Scientist: How does a small helical binder grip a surface where charged side chains surround hydrophobic patches? The target is cytochrome C from Sulfuricellaceae.

Its sequence: MMIRRLPLLLLACLTLASCGHSEVDTHQGQPVTKRKQMFKEILQSFEPMGMAVRGRRPYDKDQFLQHALTLQTLSTQPWQYFTPDSNYSPTRAKPDVWGKPVEFKQAQQKFVDATAKLAASAKTGDLDVIRHDFHAVEDSCKACHQQFRGIPH

The starting minibinder: MTFKEAVKLLLEKLRELIKKYLKNPEKYKELFEIYKKYAEEKADSNEDLYELVFDFNFAFGIPFGDLFDAYYDVVEEYEKEQ

Structure prediction before any mutation:
């Protein structure tokens, strides 16, 4: 299921040029498209962990750990695509991404550190500690989005 | 149900949460329509719906607990029929 959705998401990004009224990423290296794809991959690991943490699906230690390790690996990757020339439509990034780079880096590091703690607690299988660390990752996403993410246009 | 129907079901649940938590829901009608249009036109995965309900915490101040309950109820219903 995830494999099929990943190729579809990539194809959907590539086909945006055919929409006629949608903004398409024609910039060199397509940094807006690439960071959007990286965040979708992050959510592909994160959402199933949320189901387990909230008791919607059975918790499986090995499956949860696989998601937590993937999330930790991905957590460092979107930032390379916030280049100085990448503040163009249809980005949802606010200008403060580039105007407040120290604060943006601090928000990145908070997310990276939270995913590392979640990966460490996931290795223990202690669901109470895992739930706490999962919510810390959630809070780091919210904190960054509050300052640096705009509404859709 | 189809994924498009799942999007509409989630949007209806989110509209009810706006009414539940906000004293003057009419003030938020235009903002809700922005998210509704975006979701109906662009959402094509569970991740997009997850992102939408996360945005509703910031945009409308609705607690995460109710937002994620709405999300999981819809996704579980959608997945039962796949």
């Amino acid at each position: 299921m995830m494999i099929r959705r990943l190729p579809l998401l990539l194809l959907a990004c590539l086909t945006l040029a055919s929409c006629g009224h949608s903004e398409v990423d024609t910039h060199q290296g397509q940094p807006v498209t690439k960071r959007k794809q990286m965040f979708k991959e992050i959510l592909q690991s994160f959402e199933p962990m949320g189901m387990a943490v909230r008791g919607r699906r059975p918790y499986d230690k090995d499956q949860f750990l696989q998601h937590a390790l993937t999330l930790q690996t991905l957590s460092t990757q979107p930032w390379q695509y916030f280049t100085p020339d990448s503040n163009y439509s249809p980005t949802r990034a606010k200008p403060d991404v580039w105007g407040k780079p120290v604060e943006f880096k601090q928000a990145q590091q908070k997310f990276v550190d939270a995913t590392a703690k979640l990966a460490a607690s996931a290795k223990t299988g202690d669901l109470d500690v895992i739930r706490h660390d999962f919510h810390a990752v959630e809070d780091s996403c919210k904190a960054c989005h509050q300052q640096f993410r705009g509404i859709p246009h | 149900m189809t994924f498009k129907e799942a999007v509409k079901l989630l949007l209806e649940k989110l509209r009810e949460l706006i009414k539940k938590y906000l004293k003057n829901p009419e003030k938020y009608k235009e903002l809700f329509e922005i998210y509704k249009k975006y979701a109906e036109e662009k959402a094509d995965s569970n991740e997009d719906l997850y992102e939408l309900v996360f945005d509703f915490n910031f945009a409308f101040g609705i607690p995460f607990g109710d937002l994620f309950d709405a999300y999981y109820d819809v996704v579980e219903e959608y997945e039962k029929e796949q």

Colleague: It has to balance packing and charge pairing against the cost of stripping water from polar groups. All structures and binding effects here are computed, not measured, and may be mistaken. Each variant carries substitutions in the binder and is compared with the parent, the best design so far.

Scientist: Y35 rests against the target's I151 and P152. Y35W: keep or toss, binding-wise?

Colleague: Either; predicted binding is about the same, so the parent stays. Tryptophan meets the same two residues, and its larger ring apparently adds little.

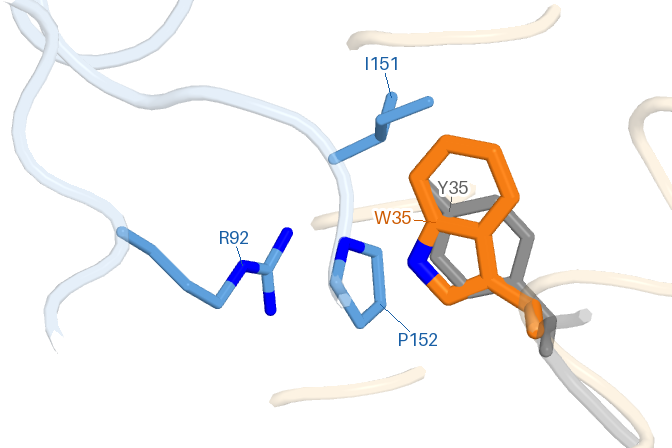
Y35W beside target R92, I151 and P152, with the old side chain gray, the new one orange and target residues blue. Each close-up shows one of several predicted models, with close polar atoms joined by dashes; the description keeps to bonds found in a majority of the models.

Scientist: F54 sits among target E138, C141, K142 and H145. Would F54Y compromise the binder's hold?

Colleague: Yes, the predicted hold weakens. Tyrosine hydrogen-bonds to the target backbone at E138 and K142 but loses H145. Those bonds may not repay the cost of burying a hydroxyl.

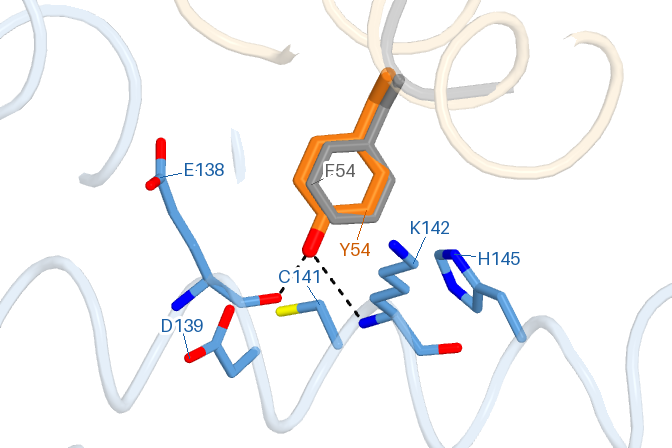
F54Y with target E138, C141, K142 and H145.

Scientist: E51 touches target L43 and forms a salt bridge with R149, while binder N57 hydrogen-bonds to target K142. Does E51W/N57I raise, lower or preserve binding?

Colleague: It is predicted to lower it. Tryptophan lies against target F39, K40 and L43, but isoleucine finds no lasting partner. Losing both polar links probably hurts, though neither substitution can be blamed alone.

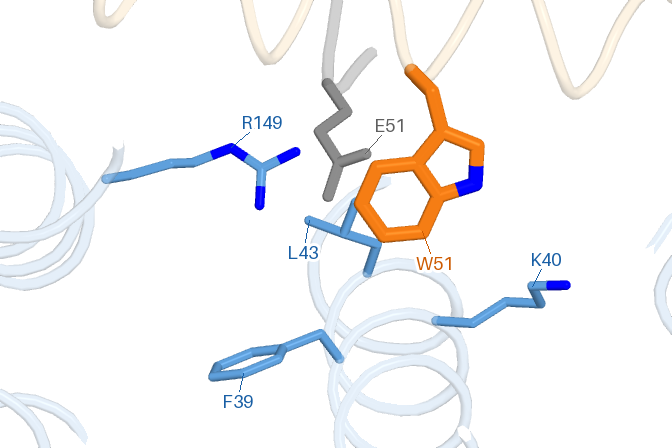
E51W with target F39, K40, L43 and R149.

Scientist: L31, in helix 2, touches target I151. Does L31P make this a better binder?

Colleague: No, it is modelled as much the same. The contact disappears, as does binder D55's bridge to target R149, and proline usually strains a helix. The contacts don't explain this tolerance.

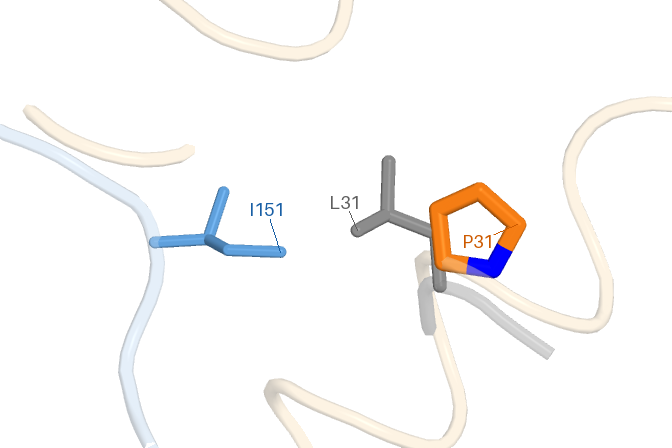
L31P with target I151.

Scientist: In helix 4, F64 leans on target K142 and F68 on target R54. Is F64Y/F68D a gain or a loss?

Colleague: A wash, by prediction. Both contacts persist, and aspartate bridges to R54 but sits near target E138, so attraction and repulsion may cancel.

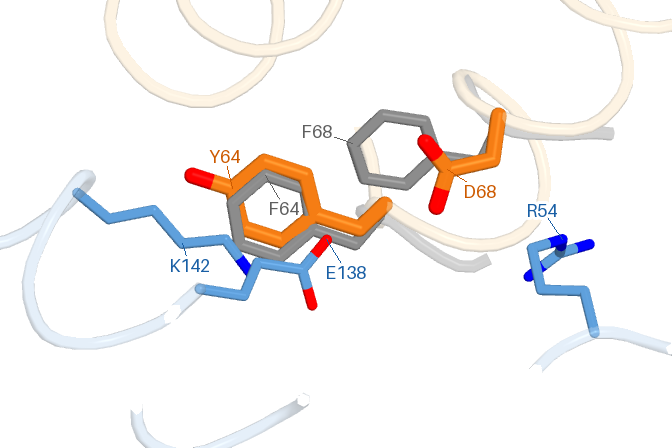
F64Y/F68D with target R54, E138 and K142.

Scientist: Y71 packs against the target's E47 and hydrogen-bonds to it. Keep or toss Y71Q?

Colleague: Either, since computed binding hardly moves. Glutamine retains the hydrogen bond, suggesting the ring's packing is dispensable.

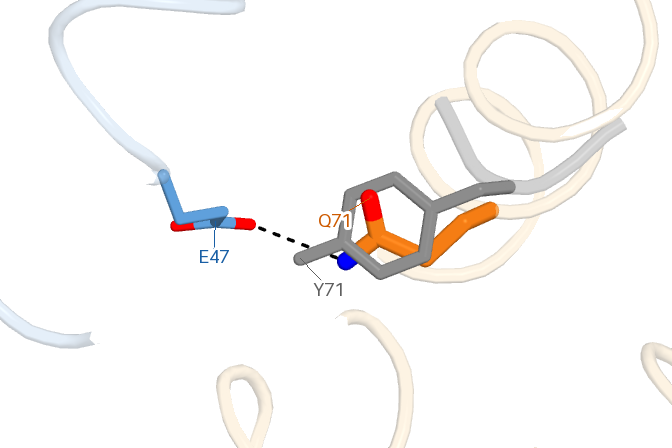
Y71Q with target E47.

Scientist: E76 forms a salt bridge with target R56. Would E76A loosen the hold?

Colleague: Unlikely; the predicted hold stays about the same. The bridge goes, but binder D69 and D73 also pair with that arginine and may cover the loss.

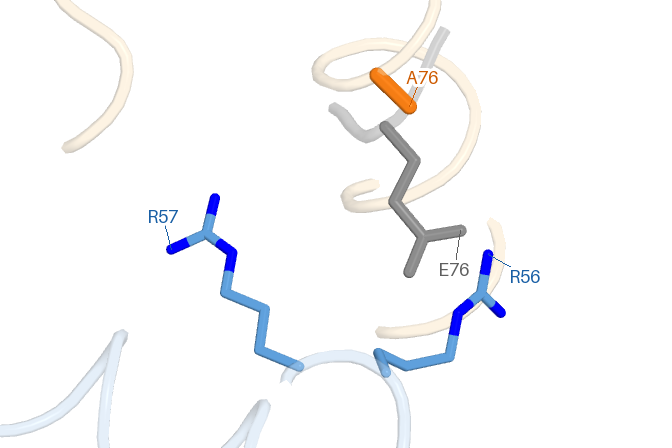
E76A with target R56 and R57.

Scientist: D55, in helix 3, pairs with target R92 and R149. Does D55A raise, lower or preserve binding?

Colleague: It lowers predicted binding. Alanine forfeits both salt bridges and gains nothing, so a carboxylate between these arginines seems hard to spare.

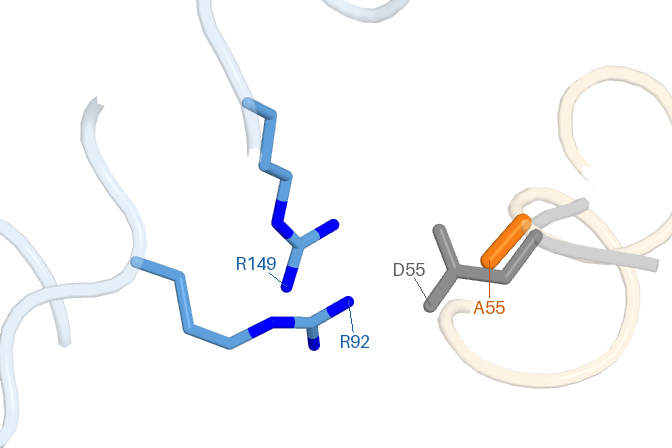
D55A with target R92 and R149.

Scientist: V75 only grazes target M51. Does V75L make a better binder?

Colleague: No, it is expected to bind similarly. Leucine brushes target E47 and M51, probably too lightly to matter.

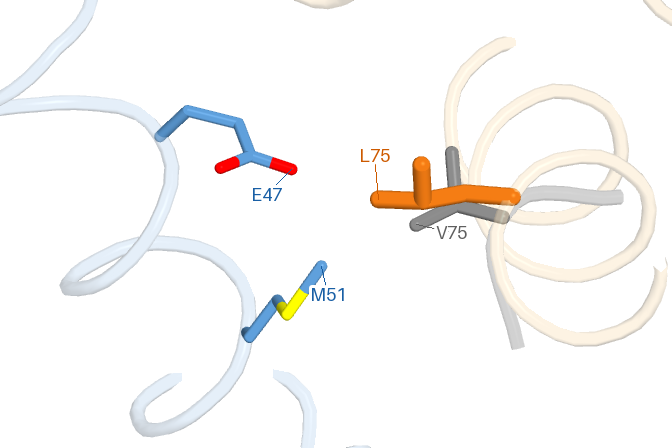
V75L with target E47 and M51.

Scientist: Y50 lies against target L43, F46 and E47, and F64 against target K142. Is Y50R/F64N a gain or a loss?

Colleague: A predicted loss. Arginine bridges to target E47 but leaves L43 and F46, while asparagine merely skims target R54. Binder F54 also loses target C141 and H145. Reduced nonpolar packing is a plausible cause, and either substitution could contribute.

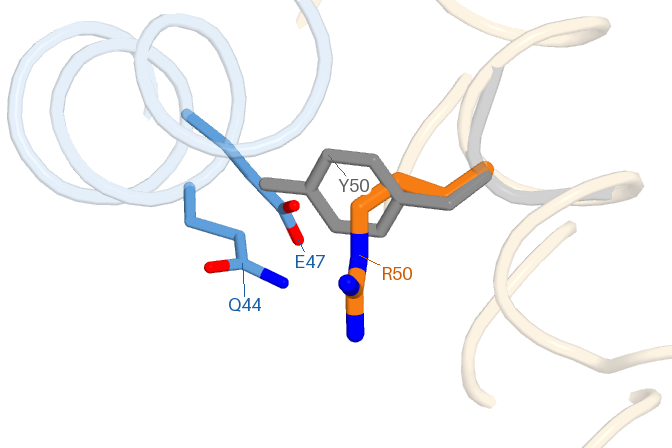
Y50R with target Q44 and E47, the old binder overlaid on the new pose.

Scientist: G65 has no stable target partner, while D69 holds target R56 through a salt bridge and a backbone hydrogen bond. G65D/D69E: keep or toss?

Colleague: Keep; predicted binding improves, and this becomes the parent. D65 bridges to target R54, E69 only grazes R56, and binder F58 picks up target R149. The new charge pair may help, as may replacing a helical glycine, but the two substitutions aren't separated.

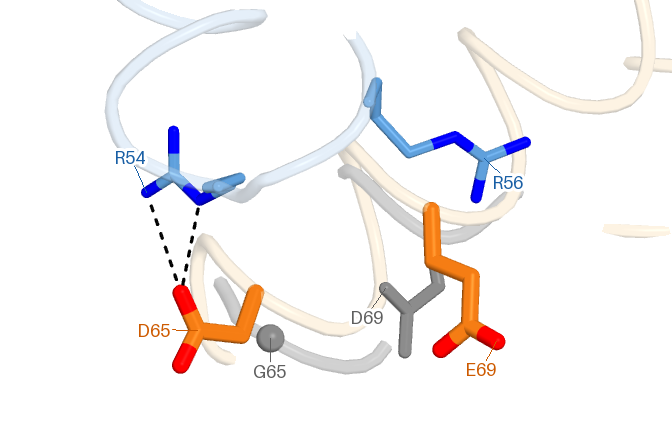
G65D/D69E with target R54 and R56.

Scientist: In this parent, F54 contacts target F46 and C141. Would F54K compromise the hold?

Colleague: Yes, severely, according to the prediction. The binder can't be placed reliably, so there are no new contacts to interpret. Presumably this hydrophobic spot accommodates a charge poorly.

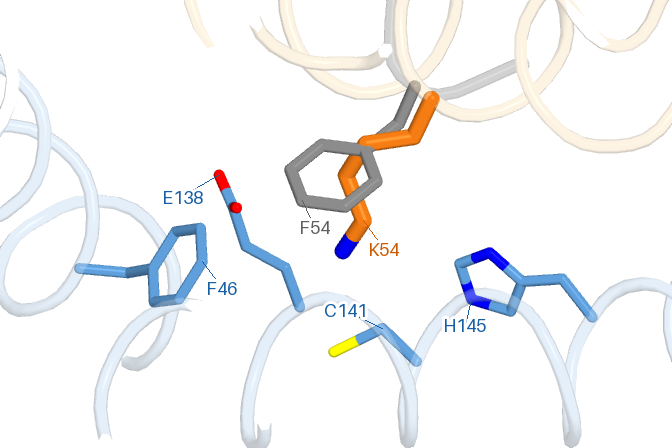
F54K with target F46, E138, C141 and H145.

Scientist: Back to Y50, on target L43, F46 and E47. Does Y50V raise, lower or preserve binding?

Colleague: It raises predicted binding and is carried forward. Valine keeps L43 and E47, while binder F54 gains target H145 and binder F68 reaches target F46. A compact nonpolar side chain may let its neighbours settle closer.

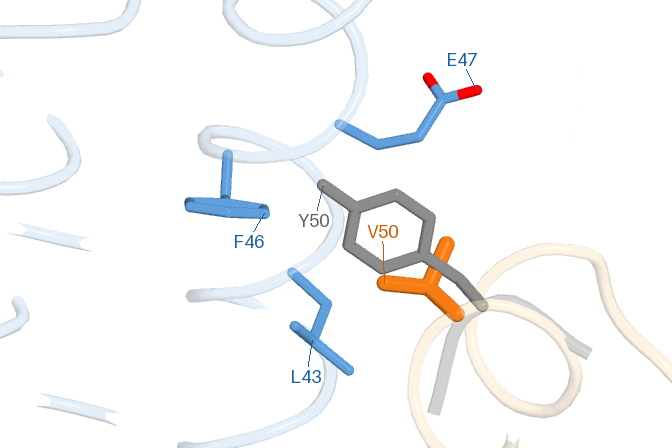
Y50V with target L43, F46 and E47.

Scientist: N57 now rests against target K142. Does N57E make a better binder?

Colleague: No, the prediction is about level. Glutamate adds a salt bridge to K142, but one between binder E69 and target R56 drops out, perhaps offsetting it.

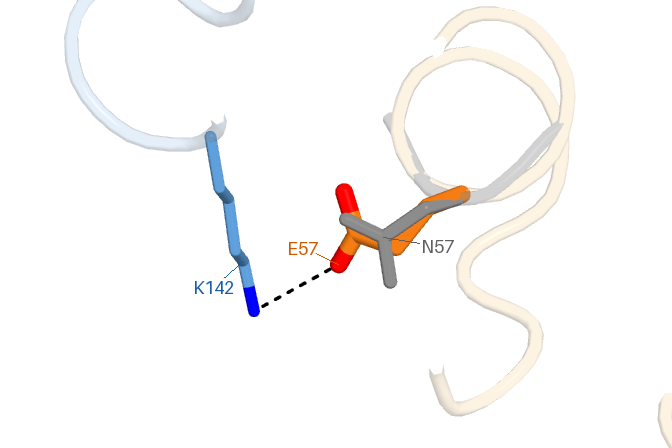
N57E with target K142.

Scientist: D44, in a loop, brushes target K40, and E76 pairs with target R56. Is D44L/E76D a gain or a loss?

Colleague: Seemingly neither, as modelled. Leucine makes no lasting contact, aspartate bridges to target R56 and R57, and binder V75 meets target M51. Extra pairing may be worth little where binder acids already serve both arginines.

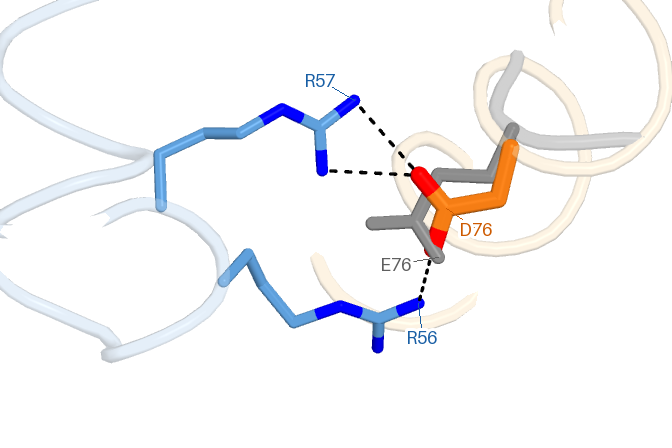
E76D with target R56 and R57.

Scientist: F68 now touches target F46 and R54. F68D on its own: keep or toss?

Colleague: Toss; predicted binding is far worse. Aspartate again bridges to R54 near target E138, but F46 is lost. Unlike in the neutral F64Y/F68D variant, there is an F46 contact to forfeit, and binder D65 adds nearby negative charge. Either could explain the difference, as could the absence of F64Y.

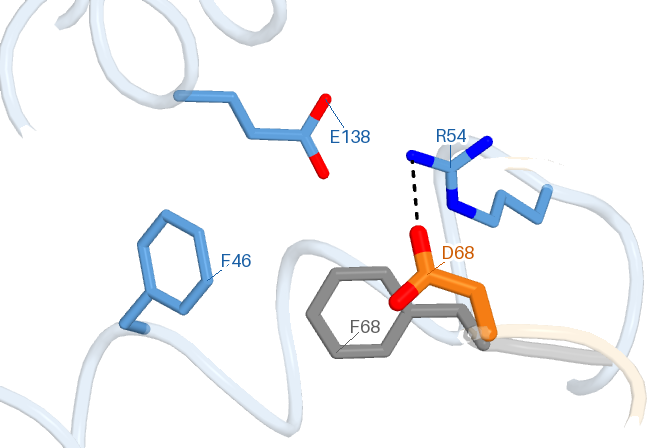
F68D with target F46, R54 and E138.

Scientist: F58 lies against target H145 and R149. Would F58N compromise the hold?

Colleague: Unlikely; the hold is predicted to tighten, making this the parent. Asparagine stays against H145 and hydrogen-bonds to its backbone, which may suit this spot better than bulk. Binder F54 gains target E138 and binder N57 hydrogen-bonds to target K142, although binder F68 leaves target F46.

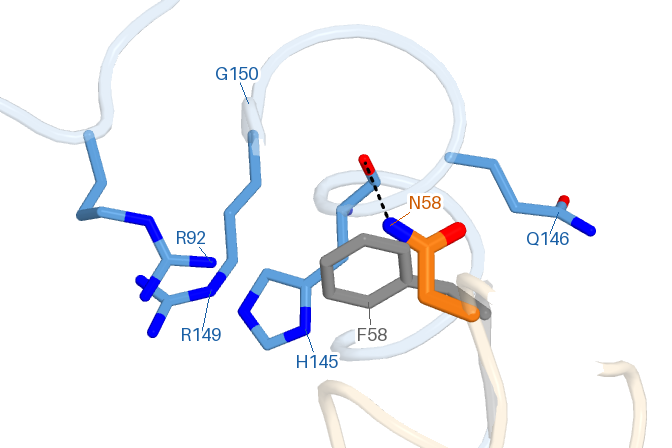
F58N with target R92, H145, Q146 and R149.

Scientist: That leaves F68 touching only target R54. Does F68A raise, lower or preserve binding?

Colleague: It roughly preserves predicted binding, and the parent stays. Alanine still touches R54, now joined by binder F64. The ring seems dispensable here, hinting that aspartate's earlier penalty involves its charge, though the parents differ.

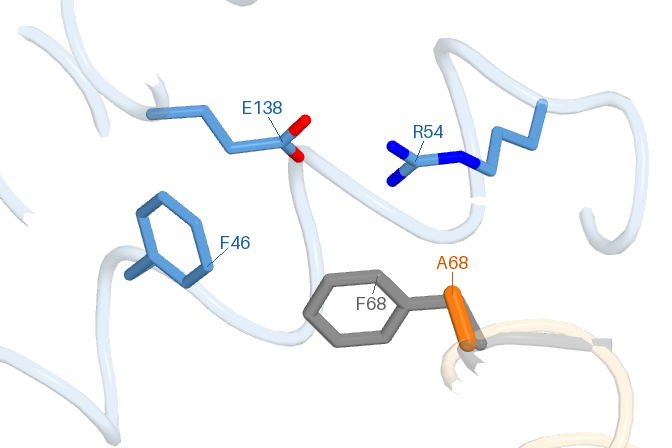
F68A with target F46, R54 and E138.

Scientist: Which design comes out best overall?

Colleague: The one carrying Y50V/F58N/G65D/D69E. It is predicted to bind far better than the start, with a confidently modelled interface.

Its sequence: MTFKEAVKLLLEKLRELIKKYLKNPEKYKELFEIYKKYAEEKADSNEDLVELVFDFNNAFGIPFDDLFEAYYDVVEEYEKEQ

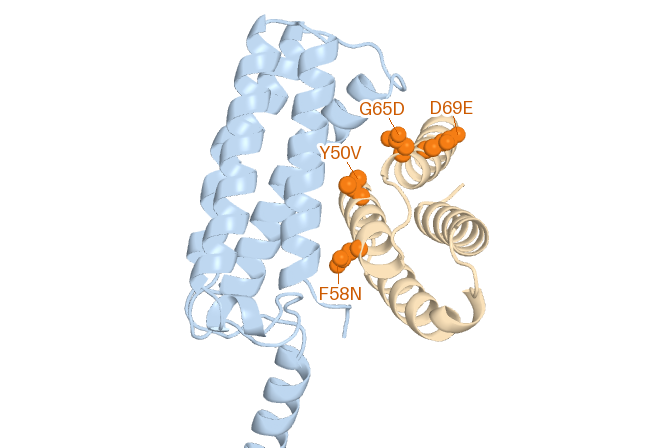
The final complex, with the target pale blue, the binder pale orange and the side chains changed from the start as orange spheres.

Scientist: So what does this target want from a binder?

Colleague: In helix 3, the predictions favor phenylalanine at 54 against target F46 and C141, a compact nonpolar residue at 50 against target L43, and a small hydrogen-bonding residue at 58 for the backbone of target H145. They also favor an acid at 55 between target R92 and R149 and, in helix 4, the D65 and E69 combination, with D65 facing target R54. Binder positions 31, 35, 71, 75 and 76 tolerate the substitutions tried, without benefit.

They disfavor tyrosine and especially lysine at 54, removing the acid at 55, and aspartate at 68 in a parent that already has D65 and V50. E51W/N57I and Y50R/F64N are also best avoided, each judged as a pair. An added salt bridge is no assurance of better predicted binding, particularly when it costs nonpolar packing or crowds like charges.